# Fitting a nanobody to an acidic face of a cyanobacterial toxin

The chemical problem at this site is that carboxylates and greasy side chains lie close together. A binder has to cover isoleucine, leucine and aromatic residues while accommodating aspartates and glutamates that are costly to strip of water. The target is the cytotoxic translational repressor of a toxin-antitoxin stability system from Cyanobacteriota, and the binder is a nanobody. Every structure and binding outcome here is calculated, and none is measured.

Target sequence: MATRYHLKVHPKVTSEDVHILPEDLKTDFEEIFKPVLQEDPHKCDFLPWHNLTGGLQNYRALEIEWEGDPNAYRLVYRICEKPAPKRVEILSFAEHDPAYEKAKERLRRRRNK

Starting nanobody: QVQLVESGGGLVQAGGSLKVSCAASGRPIRLHEVAWFRQAPGKEREFVSGIRRNDKTEYADSVKGRFTISRDNTKNTVSLQMDSLKPEDTAVYYCAAYLGRLRNLDIESRYSYWGQGTQVTVSS

Numbering is sequential along each chain and follows no antibody scheme. The nanobody begins with salt bridges from Arg27 and Arg30 in CDR1, Arg53 in CDR2, and Arg101 and Arg110 in CDR3. Its Leu31 and Leu99 meet at target Ile32, while Gln1 and Tyr113 lie against target Asp45 and Phe46. Each design is compared with the baseline, the best sequence up to that point.

## 1. Positions 27 and 113

With serine in place of Arg27 and lysine in place of Tyr113, computed binding goes down sharply. In the baseline, Arg27 bridges target Glu39 and Asp45, while Tyr113 in CDR3 hydrogen-bonds to that aspartate and rests on target Phe46. Serine lacks the charge and lysine the ring. The variant cannot be placed reliably on the target, and either substitution could be responsible.

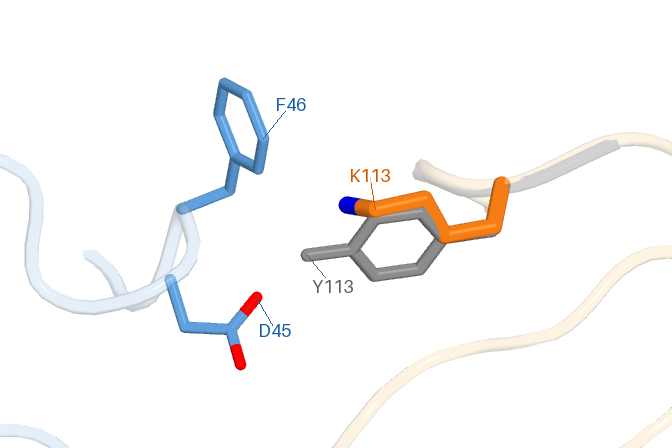
Lysine in place of Tyr113, laid onto the earlier pose near target Asp45 and Phe46, with the old side chain gray, the new one orange and target residues blue. Throughout, dashed lines are the polar contacts of just the one model drawn; the text counts only contacts that most of the models share.

## 2. Positions 27 and 99

Methionine in place of Arg27, together with phenylalanine in place of Leu99, makes a much poorer predicted binder. Methionine is long but cannot form the salt bridges. Phenylalanine brings a rigid ring to the spot where the CDR3 leucine touches target Ile32 and Asp45. No dependable pose emerges to separate their effects.

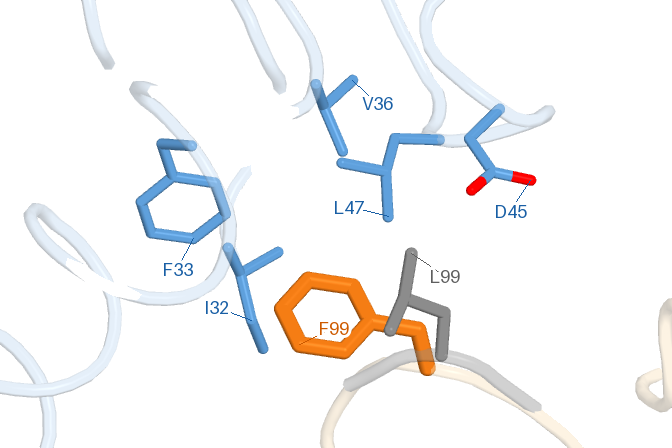
Phenylalanine in place of Leu99, laid onto the earlier pose among target Ile32, Phe33, Val36, Asp45 and Leu47.

## 3. Positions 32 and 103

Leucine in place of His32 and tyrosine in place of Arg103 give a design that ranks higher, and both enter the baseline. Position 32 in CDR1 makes no lasting target contact with either residue. In CDR3, Tyr103 keeps the arginine's backbone hydrogen bond to target Glu65 and its packing on Gly68, and adds Glu67, although Tyr113 loses a hydrogen bond to target Asp45. A flat ring may suit this loop, but the credit belongs to the pair.

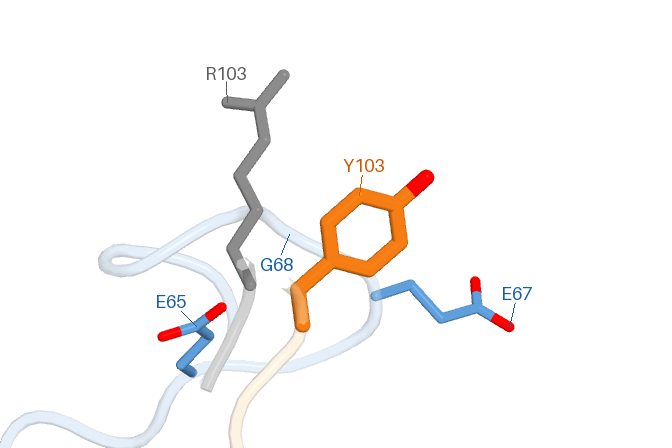
Tyrosine in place of Arg103, beside target Glu65, Glu67 and Gly68.

## 4. Positions 31 and 101

A design with methionine in place of Leu31 and lysine in place of Arg101 ranks far lower. Methionine still touches target Glu31 but lets go of Ile32. Arg101 pairs with both Asp24 and Asp28 on the target, whereas lysine holds only Asp24, perhaps because its amine cannot span them as a broad guanidinium can. The Tyr103 backbone bond also disappears, so the cause is hard to localize.

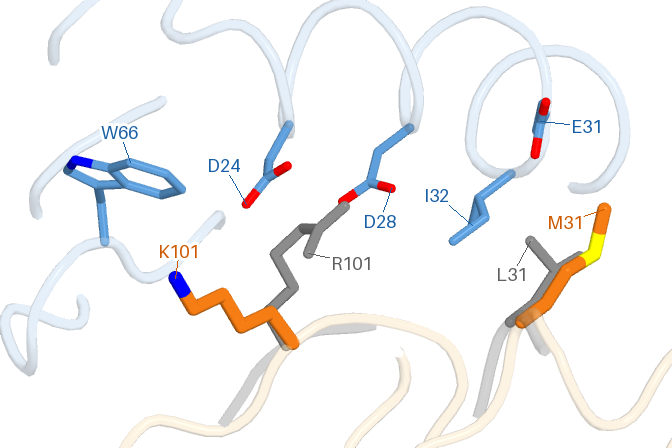
Lysine in place of Arg101 and methionine in place of Leu31, with target Asp24, Asp28, Glu31, Ile32 and Trp66.

## 5. Position 99

Computed binding goes down with isoleucine in place of Leu99. The isomer stays on target Ile32 but trades Asp45 for Leu47. Since size and hydrophobicity hardly change, shape is the likely reason: isoleucine branches one carbon closer to the backbone.

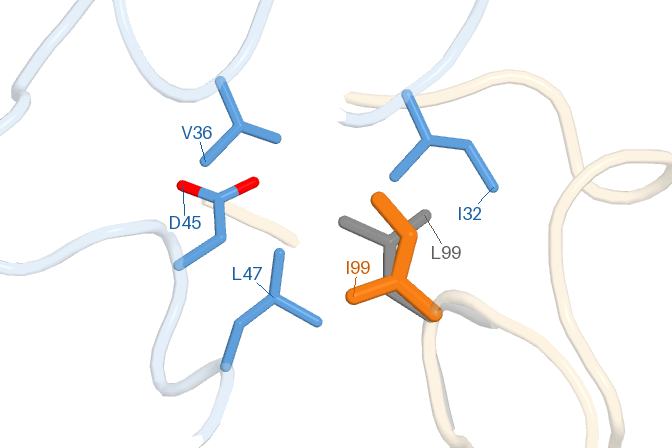
Isoleucine in place of Leu99, near target Ile32, Val36, Asp45 and Leu47.

## 6. Position 103

Valine in place of Tyr103 is a poorer predicted binder. The backbone hydrogen bond to target Glu65 survives, and packing shifts from Glu67 and Gly68 to Glu65 and Gly68. Arg101 picks up target Trp66 and Tyr113 regains its bond to Asp45, without making up the difference. With Leu32 unchanged, this comparison suggests that the ring's greater reach is useful.

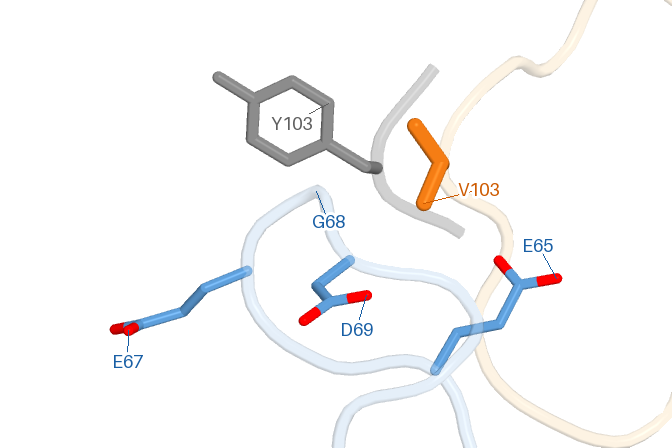
Valine in place of Tyr103, alongside target Glu65, Glu67, Gly68 and Asp69.

## 7. Position 99

With glutamine in place of Leu99, the design ranks much lower. The leucine's packing on target Ile32 and Asp45 gives way to an uncertain pose. An amide needs hydrogen-bonding partners when buried, and the hydrocarbon surface of Ile32 would offer it none.

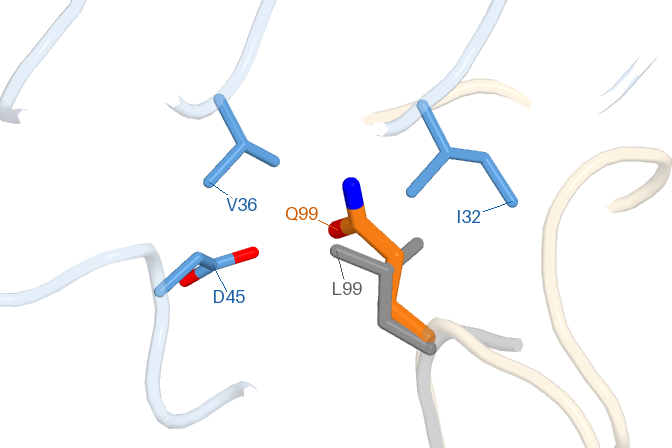
Glutamine in place of Leu99, with target Ile32, Val36 and Asp45.

## 8. Positions 27 and 31

Leucine in place of Arg27 and alanine in place of Leu31 send computed binding steeply down. CDR1 gives up both the charge that pairs with target Glu39 and Asp45 and the bulk that covers Glu31 and Ile32, and the model finds no convincing placement. Every replacement of Arg27 has ended this way, though always alongside another substitution.

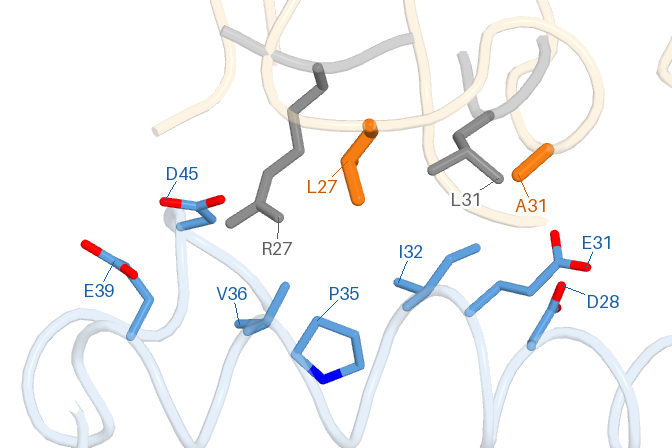
Leucine in place of Arg27 and alanine in place of Leu31, near target Asp28, Glu31, Ile32, Pro35, Val36, Glu39 and Asp45.

## 9. Positions 53 and 101

Asparagine in place of Arg53, combined with glutamine in place of Arg101, yields a far poorer predicted binder. Both arginines form salt bridges to target Asp28. Asn53 makes no persistent contact, while Gln101 offers Asp28 only a hydrogen bond and abandons Asp24. These acidic helix residues probably need a positive partner, but the share of each arginine is unresolved.

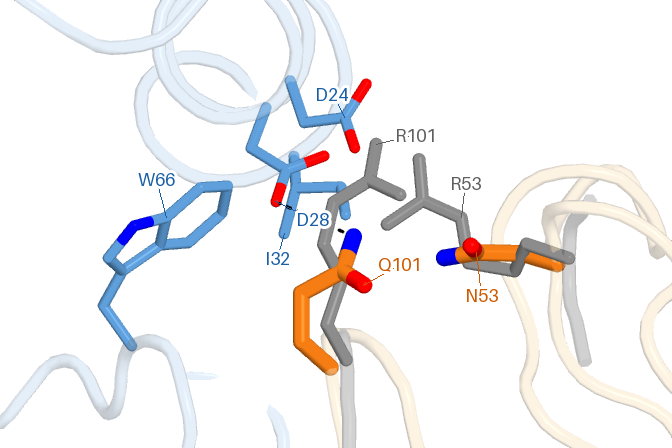
Glutamine in place of Arg101 and asparagine in place of Arg53, with target Asp24, Asp28, Ile32 and Trp66.

## 10. Position 110

The design with histidine in place of Arg110 ranks lower. Histidine is shorter and mostly neutral, and the salt bridge to target Glu65 goes with nothing to replace it. Tyr103 also loses its backbone bond to that glutamate, suggesting that the arginine helps hold this stretch of CDR3 against the target.

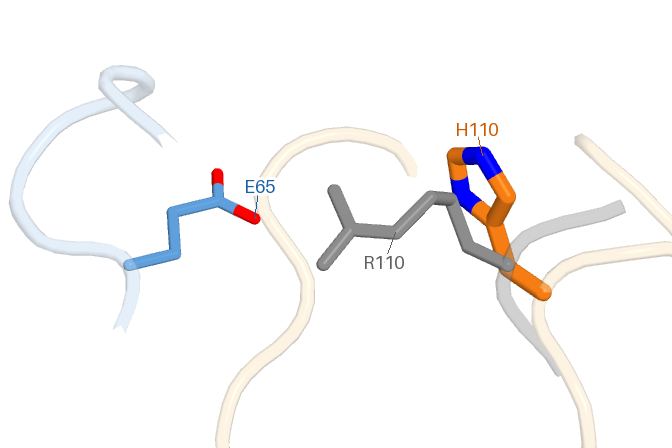
Histidine in place of Arg110, near target Glu65.

## 11. Position 99

Phenylalanine in place of Leu99, this time alone, takes computed binding a long way down. The ring keeps target Ile32 and Asp45 and even adds Val36. However, the nanobody's Leu31 comes off Ile32 and Tyr103 loses its backbone bond. The extra bulk seems to make room for itself at the expense of other contacts.

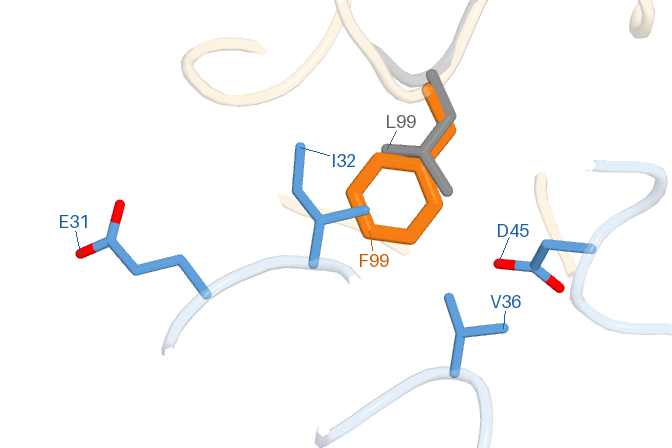
Phenylalanine in place of Leu99, among target Glu31, Ile32, Val36 and Asp45.

## 12. Position 99

A poorer predicted binder results from valine in place of Leu99. Valine touches target Asp45 but misses Ile32, as does the nanobody's Leu31. Backbone hydrogen bonds involving Tyr103 and Tyr113 also go, though Tyr98 gains target Leu47. Across this position, smaller, larger, differently branched and polar residues all trail leucine, which points to a snug hydrophobic fit.

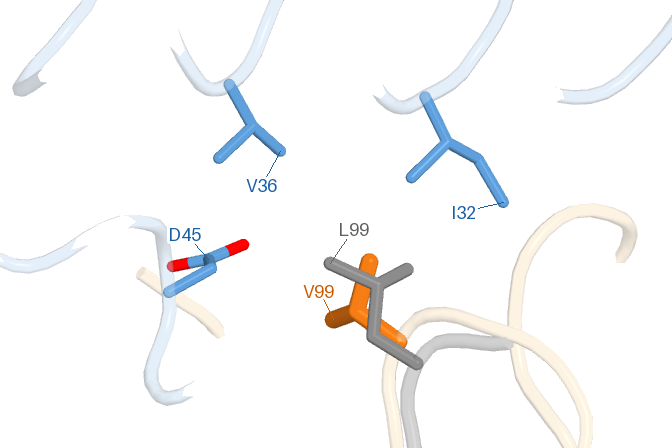
Valine in place of Leu99, with target Ile32, Val36 and Asp45.

## 13. Positions 30 and 54

Serine in place of Arg30 and serine in place of Asn54 leave computed binding essentially level, and the baseline stands. The salt bridge from Arg30 to target Glu31 vanishes, while position 54 in CDR2 has no regular contact before or after. Tyr113 recovers its bond to target Asp45. Unless the changes offset each other, this salt bridge is worth little, perhaps because water serves its charges equally well.

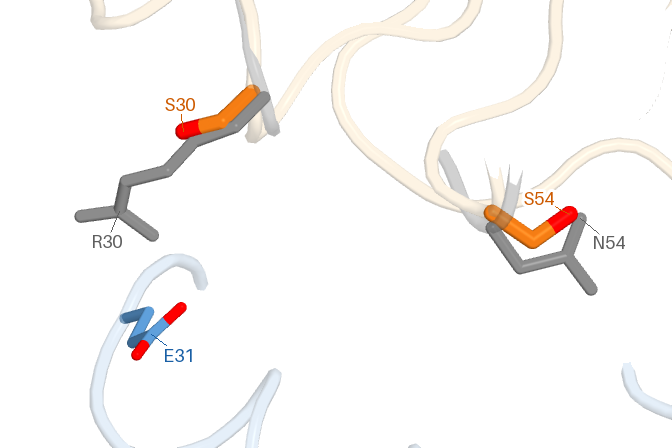
Serine in place of Arg30 and serine in place of Asn54, shown with target Glu31.

## 14. Position 31

Aspartate in place of Leu31 ranks far below the baseline. The leucine's packing on target Glu31 and Ile32 is gone, and the new carboxylate sits close to that of Glu31. Charge repulsion probably compounds the loss of hydrophobic contact.

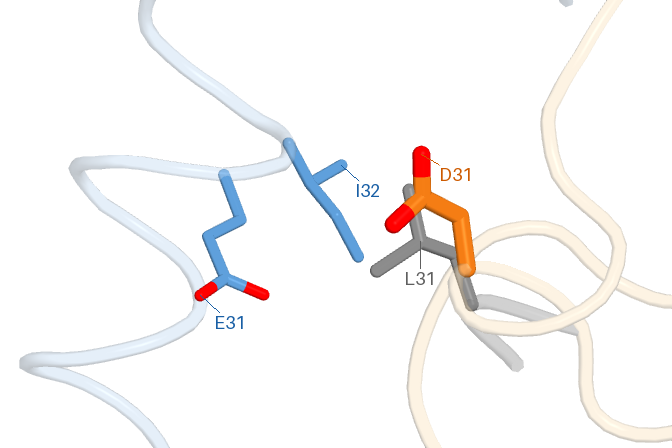
Aspartate in place of the nanobody's Leu31, beside target Glu31 and Ile32.

## 15. Position 31

With phenylalanine in place of Leu31, the nanobody is a much poorer predicted binder. The ring touches target Glu31 and Ile32 just as leucine does, so the contacts do not explain the drop. Hydrophobicity alone appears insufficient, and leucine's size and shape may matter too.

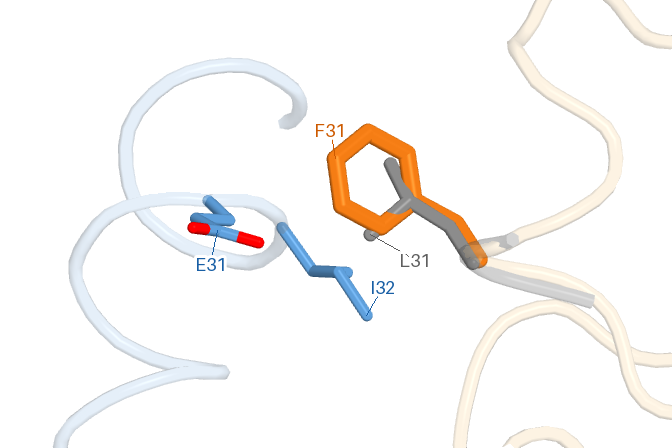
Phenylalanine in place of the nanobody's Leu31, against target Glu31 and Ile32.

## 16. Position 33

Computed binding goes up with alanine in place of Glu33, and the substitution is carried forward. Neither residue at this CDR1 position keeps in touch with the target. The gains appear in CDR3, where Tyr98 packs against target Pro48, Arg101 reaches Trp66 and Tyr113 bonds to Asp45 again. Removing a negative charge may ease the approach to an acidic surface, or let CDR3 settle differently.

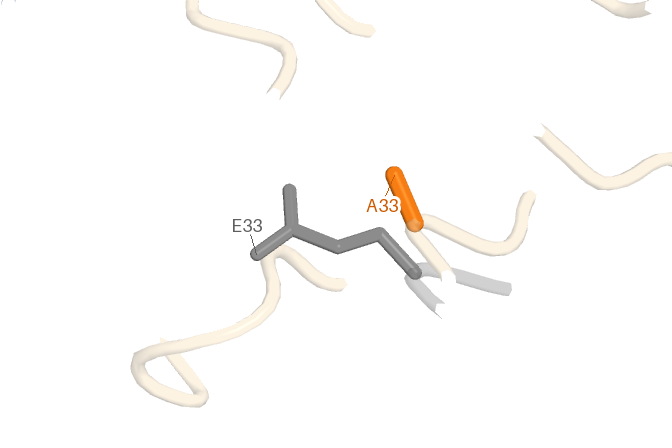
Alanine in place of the nanobody's Glu33, with no target residue near enough to draw.

## 17. Position 112

Glycine in place of Ser112 makes a better predicted binder, which becomes the baseline. Serine rests on target Phe46, whereas glycine only grazes it. Meanwhile Tyr98 adds target Leu47, and Tyr113 packs against Asp45 while giving up its bond to that residue's backbone. Tyr103 slips off target Glu67. Glycine's conformational freedom may let CDR3 seat more comfortably, though the mixed contacts leave that uncertain.

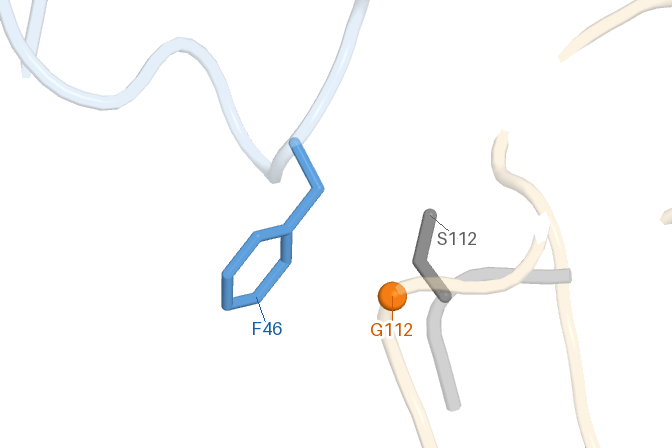
Glycine in place of Ser112, next to target Phe46.

## 18. Position 113

Phenylalanine in place of Tyr113 ranks about level with the baseline, so tyrosine stays. The ring still packs on target Asp45 and Phe46, and only the hydrogen bond to Asp45 is lost. That bond has come and gone in both better and poorer designs, which fits the idea that the ring matters more than its hydroxyl.

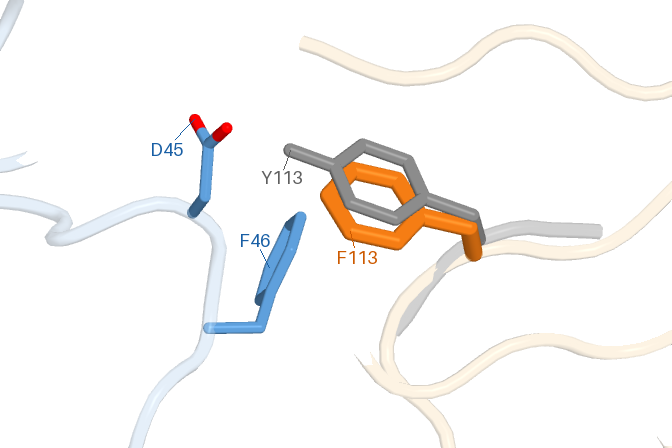
Phenylalanine in place of Tyr113, by target Asp45 and Phe46.

## 19. Position 98

Lysine in place of Tyr98 brings computed binding down heavily. The CDR3 tyrosine covers target Leu47 and Pro48, while lysine merely brushes Leu47. However acidic the wider site, this patch is nonpolar, and a flexible, charged chain is presumably a poor substitute for a ring.

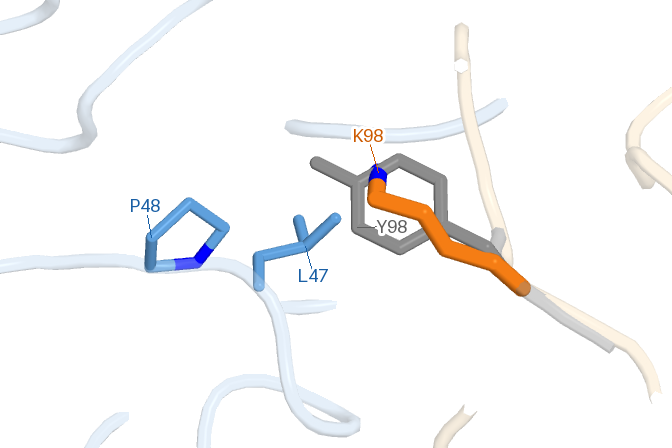
Lysine in place of Tyr98, near target Leu47 and Pro48.

## What this target wants

The best design overall is design 17, a far better predicted binder than the start, with a confidently modelled interface. It carries leucine in place of His32, alanine in place of Glu33, tyrosine in place of Arg103 and glycine in place of Ser112.

Final nanobody: QVQLVESGGGLVQAGGSLKVSCAASGRPIRLLAVAWFRQAPGKEREFVSGIRRNDKTEYADSVKGRFTISRDNTKNTVSLQMDSLKPEDTAVYYCAAYLGRLYNLDIESRYGYWGQGTQVTVSS

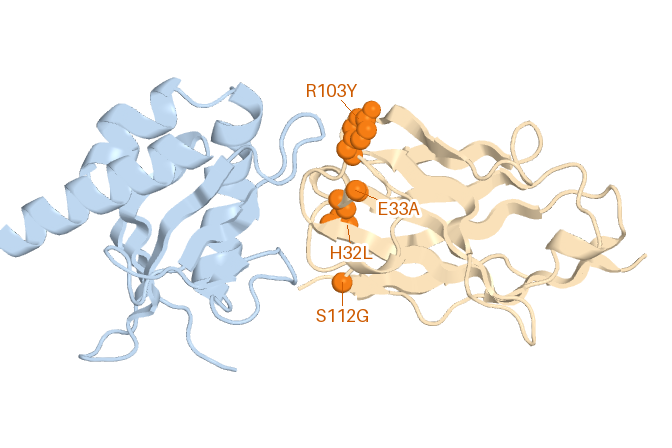
The whole final complex, with the target pale blue, the nanobody pale orange and side chains that differ from the start as orange spheres.

The predictions favor arginines aimed at particular target carboxylates: Arg27 at Glu39 and Asp45, Arg101 at Asp24 and Asp28, Arg53 at Asp28, and Arg110 at Glu65. Only Arg110 is tested alone, so the case for the others rests on paired substitutions. Arg30 appears dispensable.

Between these charges, the models prefer leucine at both 31 and 99, meeting on target Ile32. They also favor aromatic rings: Tyr98 on target Leu47 and Pro48, Tyr103 along the loop around Gly68, and either tyrosine or phenylalanine at 113 against Asp45 and Phe46. Small residues do well at 33 and 112, apparently by helping other positions make their contacts.

The predictions argue against an acid at 31 or 33, lysine at 98, a polar residue at 99, and any reshaping of the two leucines, even when a larger side chain touches more of the target.